A protein surface that mixes acidic side chains, exposed backbone and small hydrophobic patches poses an awkward problem: a binder has to cover the greasy parts while compensating every polar group it takes away from water. This site on a bacterial ChrR-like cupin domain-containing protein is such a surface, and the binder is a 120-residue nanobody. The structures and binding effects described here may be plausible, but all are computed and none is measured.

The target sequence is: MSLDRPPVPYHDLDLSEGWEQVPGGAPGVEQKMLSDVLDEEAKRGVRTRLIRFRPGTVAPDVFLHDYWEEVYLIEGTLIMGCDREGRGGSAHAAPGYACRPPGTPHGPFASPQGCLFFEIQYYA

The starting nanobody is: EVQVVESGGGLVQPGGSLRLSCAASGFTYGFQSLRLGWYRQAPGNQHERVAIIFALYITRYPDSVKGRFTISRDNAKNTGYLQMNSLKSEDTAVYYCAARYGGYDKTTYWGQGTQVTVSS

Structure prediction before any mutation:
Amino acid sequence: MSLDRPPVPYHDLDLSEGWEQVPGGAPGVEQKMLSDVLDEEAKRGVRTRLIRFRPGTVAPDVFLHDYWEEVYLIEGTLIMGCDREGRGGSAHAAPGYACRPPGTPHGPFASPQGCLFFEIQYYA
Amino acid sequence: EVQVVESGGGLVQPGGSLRLSCAASGFTYGFQSLRLGWYRQAPGNQHERVAIIFALYITRYPDSVKGRFTISRDNAKNTGYLQMNSLKSEDTAVYYCAARYGGYDKTTYWGQGTQVTVSS
Repeated sequence: MSLDRPPVPYHDLDLSEGWEQVPGGAPGVEQKMLSDVLDEEAKRGVRTRLIRFRPGTVAPDVFLHDYWEEVYLIEGTLIMGCDREGRGGSAHAAPGYACRPPGTPHGPFASPQGCLFFEIQYYA
Repeated sequence: EVQVVESGGGLVQPGGSLRLSCAASGFTYGFQSLRLGWYRQAPGNQHERVAIIFALYITRYPDSVKGRFTISRDNAKNTGYLQMNSLKSEDTAVYYCAARYGGYDKTTYWGQGTQVTVSS
């Protein structure tokens, strides 16, 4: 089945500006969209984006979704499995990688020093 | 809270054209983060999505309207559009604009609808 995703030619990225708050996400969780045809209504497609946690960010929610998610930690440190205030958990410095099948709970997260990761989400 | 208002509906002959507009306001994150869709509902039927525009302007259409309908957006005007060409009597319906963010916010913001009638 075709994704009908148009090519995106090579281009430089400006990481100094143009960040958007992730809608519904905690303050300080920001994104840059690279390619997005993830159609949750049709259960088809793929989304790629950069995610940034500004220094001091705590994302207290546990997320669950019906699509696959792969993340590659490019820079900084991400705390995983902390409490809702960002305490405890395991700290992971870049580089790092995770692949989460549909239905895998993940979060809470914290990043006292900030971090940057690449994220791809898709229906198989 | 996000609000969307449709306009541009009306009566048109088969083979004719209409352009619908969807003006958005009240958004918490920038308008460019809103994903826009057009849906239609005829009496006695479930609604059907007839167009969606994703981030970076990628568009999708069902076969029933592909090649005849074009969704677009003007981010400077906070407005989306649906250009409907080669209209058929089966396109008669109330047309709704729907907006949603692409994050973890699962809320869909619906307009009140605009009637499109293609008289045969």

Numbering runs sequentially along each chain, with no antibody scheme. Every swap is in the binder, and each candidate is built on the running best.

The first candidate is A55T in CDR2, where the alanine makes no lasting contact. The binder bearing A55T is predicted to engage the target more tightly than the starting design, and becomes the running best. The threonine hydrogen-bonds to target D36, and binder R60 reaches the backbone of target D4. A hydroxyl beside a carboxylate is the likely benefit.

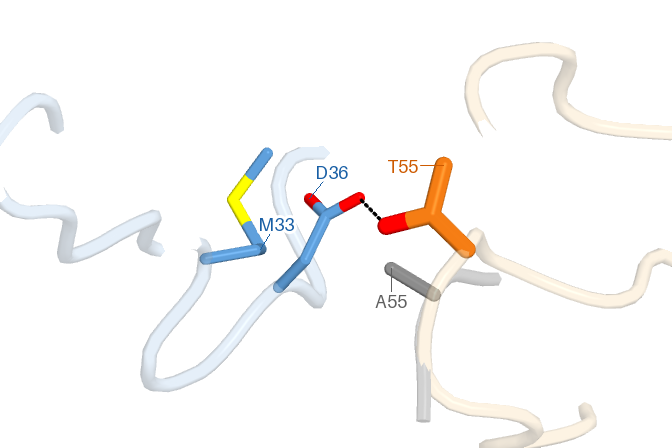
A55T beside target M33 and D36, with the old side chain gray, the new one orange and target residues blue. These views use one predicted model apiece and draw its polar contacts as dashes; a bond that most other predictions lack is treated as absent in the text.

G102S changes a CDR3 glycine that only grazes target E40. Versus the running best, it is predicted to bind about equally well, and is set aside. The serine hydrogen-bonds to target D36 and R47 and, through its backbone, to Q31, while binder Y104 and D105 gain backbone bonds to target P23. Binder R35, however, loses its salt bridge to target D36, which may cancel the gains.

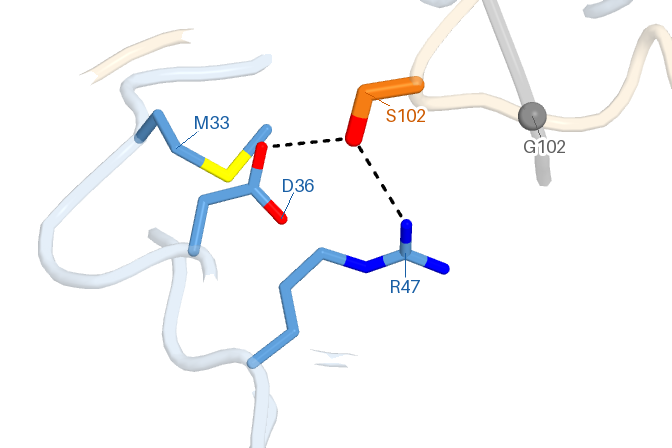
G102S near target M33, D36 and R47, with the old binder laid onto the new pose.

R100K replaces a CDR3 arginine that also just brushes target E40. In the calculation the swap appears neutral, so arginine stays. The lysine forms a salt bridge with target E40, but such a pair may earn little more than it costs in lost hydration.

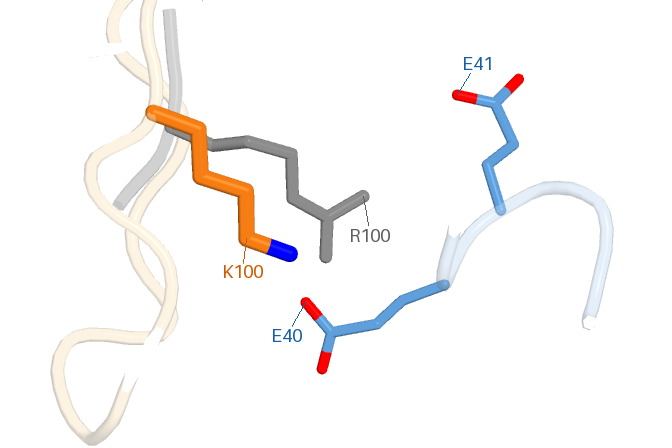
R100K near target E40 and E41.

R35W removes a CDR1 arginine that bridges to target D36 and E40 while lying near the like charge of target R47. Given this swap, the model expects diminished binding, and it is dropped. Tryptophan hydrogen-bonds to target D36 but cannot form salt bridges, and binder L56 leaves target L34. Pairing with the acids probably outweighs the nearby repulsion.

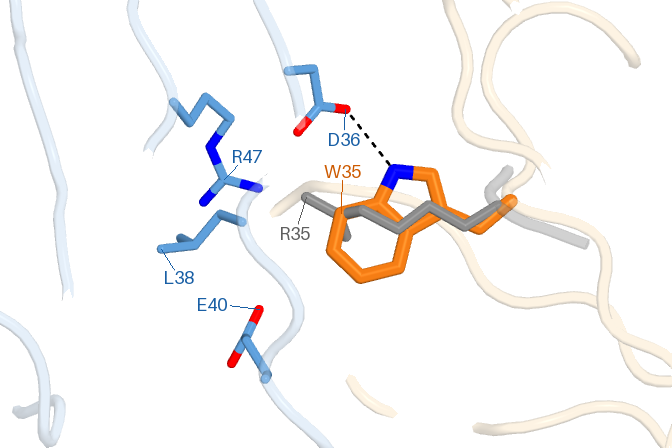
R35W among target D36, L38, E40 and R47.

The next candidate combines G30S, at a CDR1 glycine with no stable contact, and G102S, at the glycine skimming target E40. My reading of the prediction is that the pair strengthens binding, and both are carried forward. Binder S102 and its neighbours make the same new contacts as before, this time without R35 losing its bridge, while S30 merely grazes target E20. Since G102S alone is neutral, G30S seems to matter in this combination, perhaps by restraining its loop.

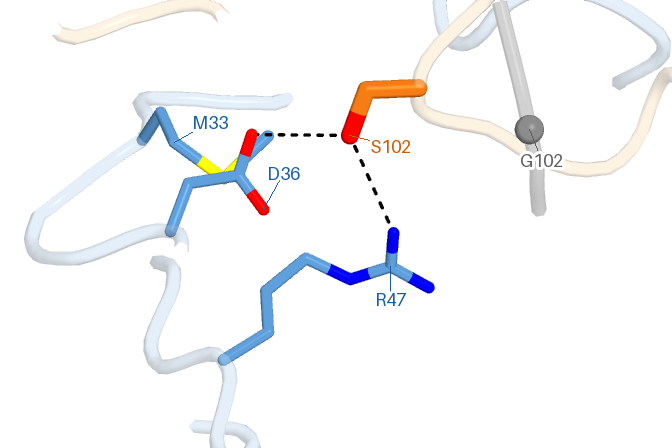
G102S from the paired swap, near target M33, D36 and R47, with the old binder laid onto the new pose.

I58V and R100K come together. Binder I58 in CDR2 rests against target P6 and V37, and binder R100 now has a salt bridge to target E40. The binder bearing both is predicted to hold the target more tightly, and takes over as the running best. Valine keeps the same partners, while lysine hardly reaches the glutamate in this model. The contacts do not explain the gain, and neither swap can be given sole credit.

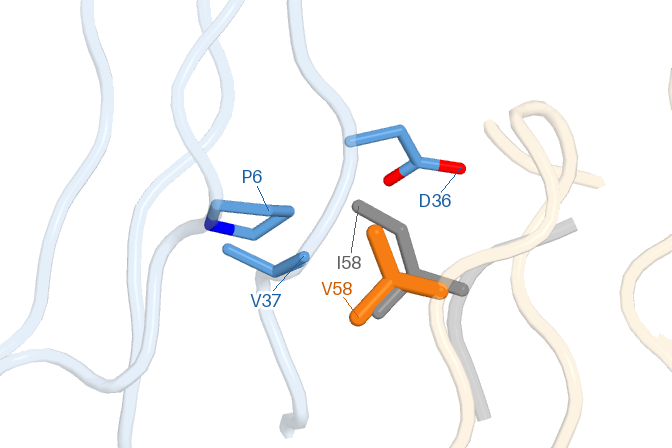
I58V beside target P6, D36 and V37.

F54V shrinks a CDR2 phenylalanine lying across target D36, V37 and D39. Versus the running best, it is predicted to bind far worse, so the ring stays. Valine touches only target V37, binder T55 loses its bonds to target D36, and binder R35 loses its bridge to target E40. The ring probably both covers this stretch and positions its polar neighbours.

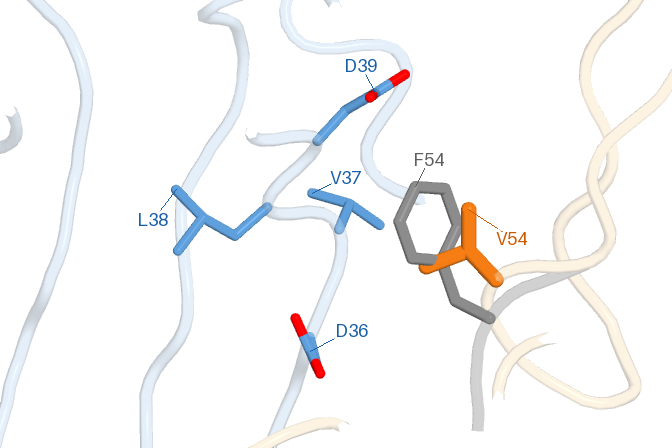
F54V against target D36, V37, L38 and D39.

G103T and Y104M alter adjacent CDR3 residues. The glycine lightly touches target V22, P23, R47 and R49; the tyrosine sits against target V22, G24, G25 and F63, with a backbone bond to P23. In the calculation the pair appears to compromise binding, and is not kept. Threonine contacts target V22 and bonds to P23, but methionine retains only V22 and F63. The backbone bond of binder S102 also moves from target Q31 to R47. Either the lost ring or crowding at the former glycine could be responsible.

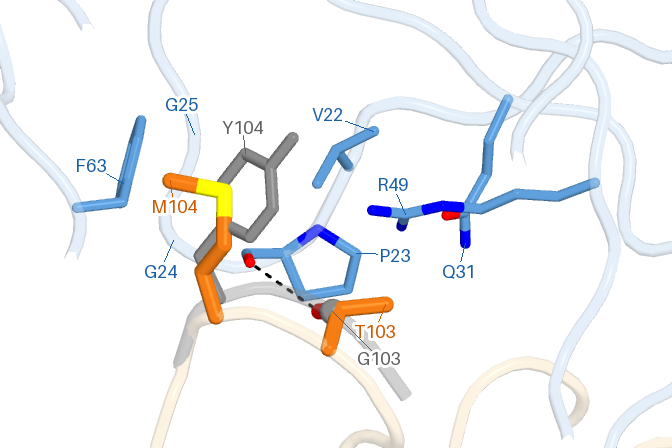
G103T and Y104M with target V22, P23, G24, G25 and F63.

S33Y enlarges a CDR1 serine that hydrogen-bonds to target E20. Given S33Y, the model expects greatly diminished binding, and serine is retained. Tyrosine still bonds to that glutamate and also leans on it, while binder T55 loses its backbone bond to target D36. That hardly accounts for so large an effect, though the bulk may disturb how the binder seats.

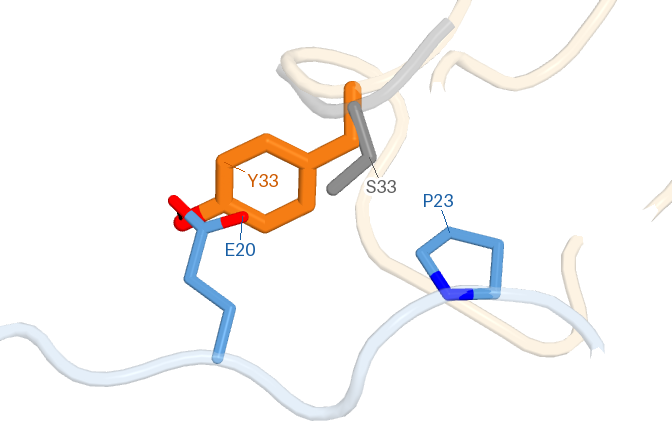
S33Y near target E20 and P23.

Y57G strips the side chain from a CDR2 tyrosine with no persistent target contact. Going by the prediction, I expect it to strengthen binding, and it joins the running best. Glycine makes no contact either, but binder F54 extends onto target L38 and binder R60 gains a salt bridge to target D4, although T55 gives up its backbone bond to target D36. The effect looks indirect, perhaps because glycine lets the loop turn more easily.

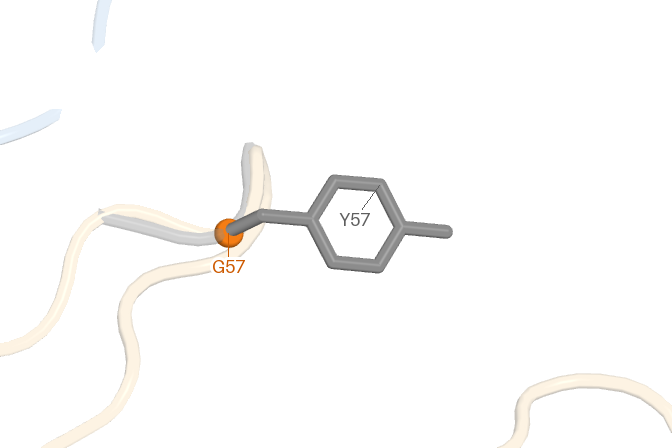
Y57G, with no target residue close enough to be drawn.

L56D puts an acid in place of a CDR2 leucine nestled against target M33, L34 and S35. The binder bearing L56D is predicted to engage less tightly than the running best, and is discarded. Aspartate instead touches target D36 and bonds to its backbone. Binder T55 regains its backbone bond, but F54 loses target L38. Trading nonpolar packing for a negative charge beside another acid is probably a poor exchange.

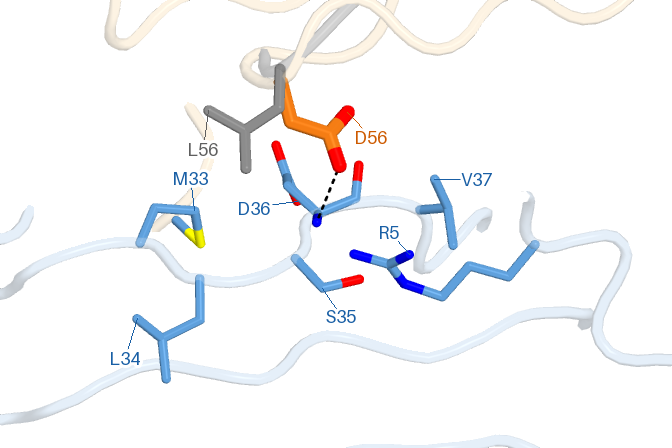
L56D beside target M33, L34, S35 and D36.

Y29S in CDR1 is paired with Y101W in CDR3. Both tyrosines rest on target P23, and the first also touches target Q21 and bonds to the backbone of G24. Versus the running best, this candidate is predicted to bind about equally well, so the tyrosines stay. Both new residues still meet the proline; binder D105 stops packing there, and Y104 gains target V29. Either the positions are tolerant or the swaps offset each other.

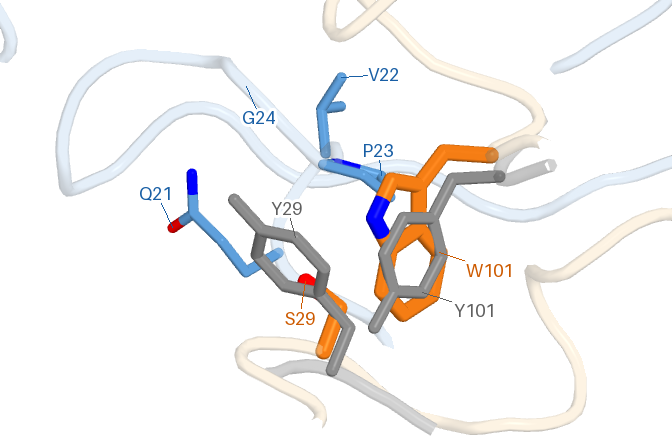
Y29S and Y101W around target Q21, V22, P23 and G24.

F54N and L56I change the ring covering target D36 through D39 and the leucine covering target M33 through S35. In the calculation they appear to compromise binding severely, and neither is adopted. Asparagine makes only a bond to the backbone of target D36, while isoleucine contacts M33, S35 and D36. Binder R35, T55 and V58 all lose contacts. By analogy with F54V I suspect the missing ring, though the isoleucine may contribute.

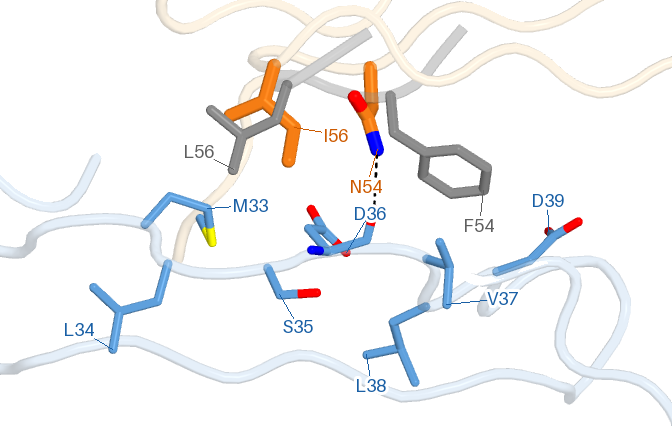
F54N and L56I along target M33 through D39.

D105K reverses the charge of a CDR3 residue that lies against target P23 and shares a backbone hydrogen bond with it. Given D105K, the model expects essentially unaltered binding, and aspartate remains. Lysine preserves both interactions and adds contact with target G24. A position that works mainly through its backbone plausibly cares little about charge.

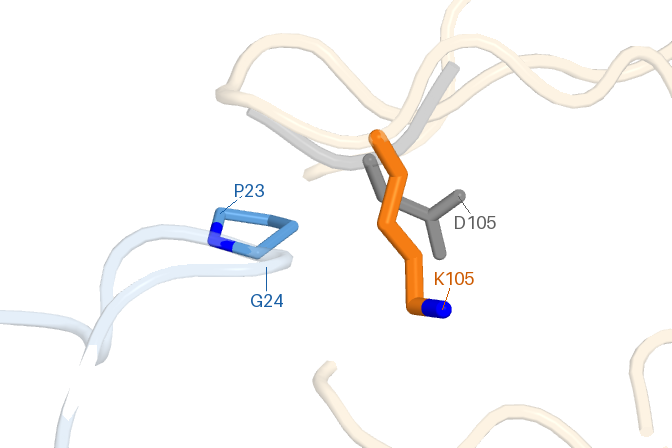
D105K beside target P23 and G24.

F54K places a positive charge where the phenylalanine spans target D36 through D39. From the prediction, my expectation is much weaker binding, and the running best stands. Lysine does form a salt bridge with target D36 and bonds to the backbone of L38. But binder R35 loses target L38 and E40, and binder T55 loses target D36. The lysine seems to compete for partners already served while giving up the ring's broad surface.

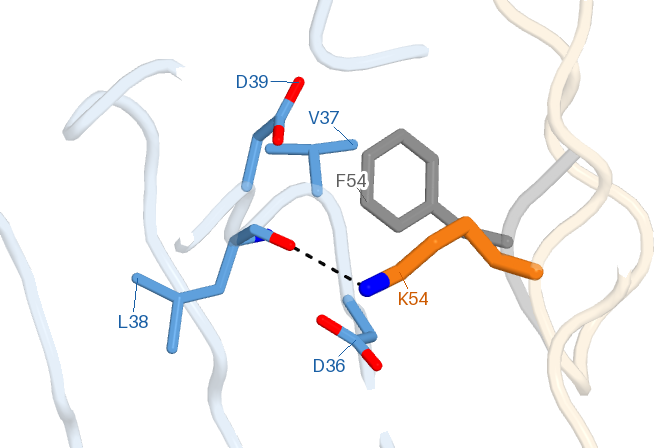
F54K against target D36, V37, L38 and D39.

T55S and L56N alter the threonine bonded to target D36 and the leucine on target M33 through S35. The binder bearing both is predicted to engage far less tightly, and is set aside. Serine only skims target M33 and D36, asparagine trades the leucine's packing for a bond to the D36 backbone, and binder S102 loses target R47. Lost nonpolar contact would fit L56D, and the threonine's methyl may help aim its hydroxyl, but the two effects are not separated.

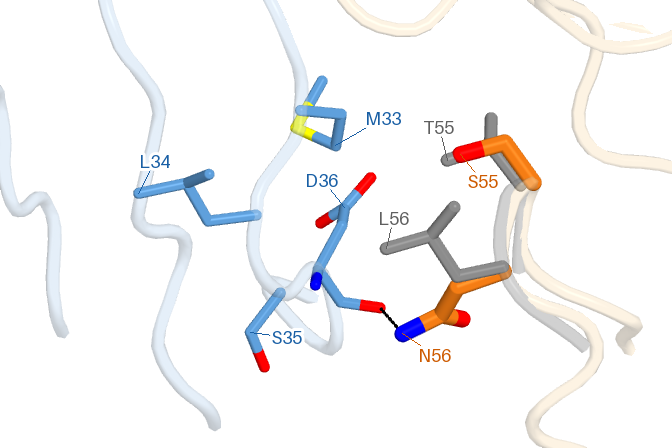
T55S and L56N beside target M33, L34, S35 and D36.

The best design overall carries G30S, A55T, Y57G, I58V, R100K and G102S. It is predicted to bind far better than the start, with a confidently modelled interface.

Its sequence is: EVQVVESGGGLVQPGGSLRLSCAASGFTYSFQSLRLGWYRQAPGNQHERVAIIFTLGVTRYPDSVKGRFTISRDNAKNTGYLQMNSLKSEDTAVYYCAAKYSGYDKTTYWGQGTQVTVSS

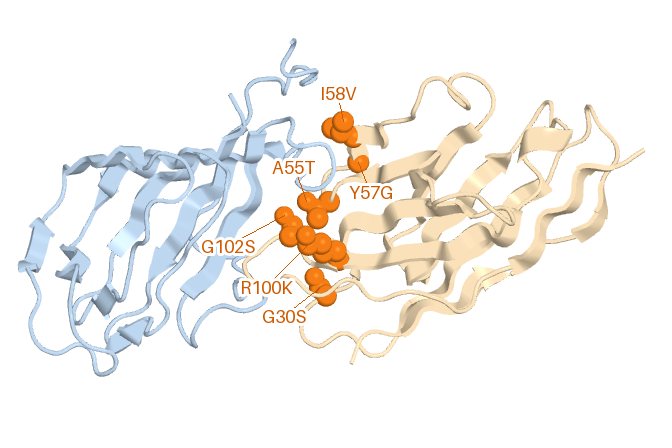
The whole final complex, with the target pale blue, the binder pale orange and side chains that differ from the start as orange spheres.

The predictions favor a binder that covers target M33 through D39 with hydrophobic CDR2 side chains: an aromatic ring at 54, leucine at 56 and a compact aliphatic residue at 58, with glycine at 57 apparently helping them settle. Small hydroxyl residues suit the polar groups, with binder T55 and S102 serving target D36, and binder S33 serving target E20; S102 pays off in company with S30. Positive charges meet the acidic loop, where in the final model binder R35 and K100 pair with target E40, and the binder's framework R49 with target D39 and E41. Binder Y29, Y101 and Y104 surround the loop at target P23, with some apparent latitude at binder positions 29, 101 and 105.

The predictions disfavor small or polar replacements at binder position 54, polar ones at 56, bulk at 33, loss of the arginine at 35, and replacing G103 and Y104 together. On this surface, a new hydrogen bond or salt bridge is not expected to repay the loss of well-placed packing.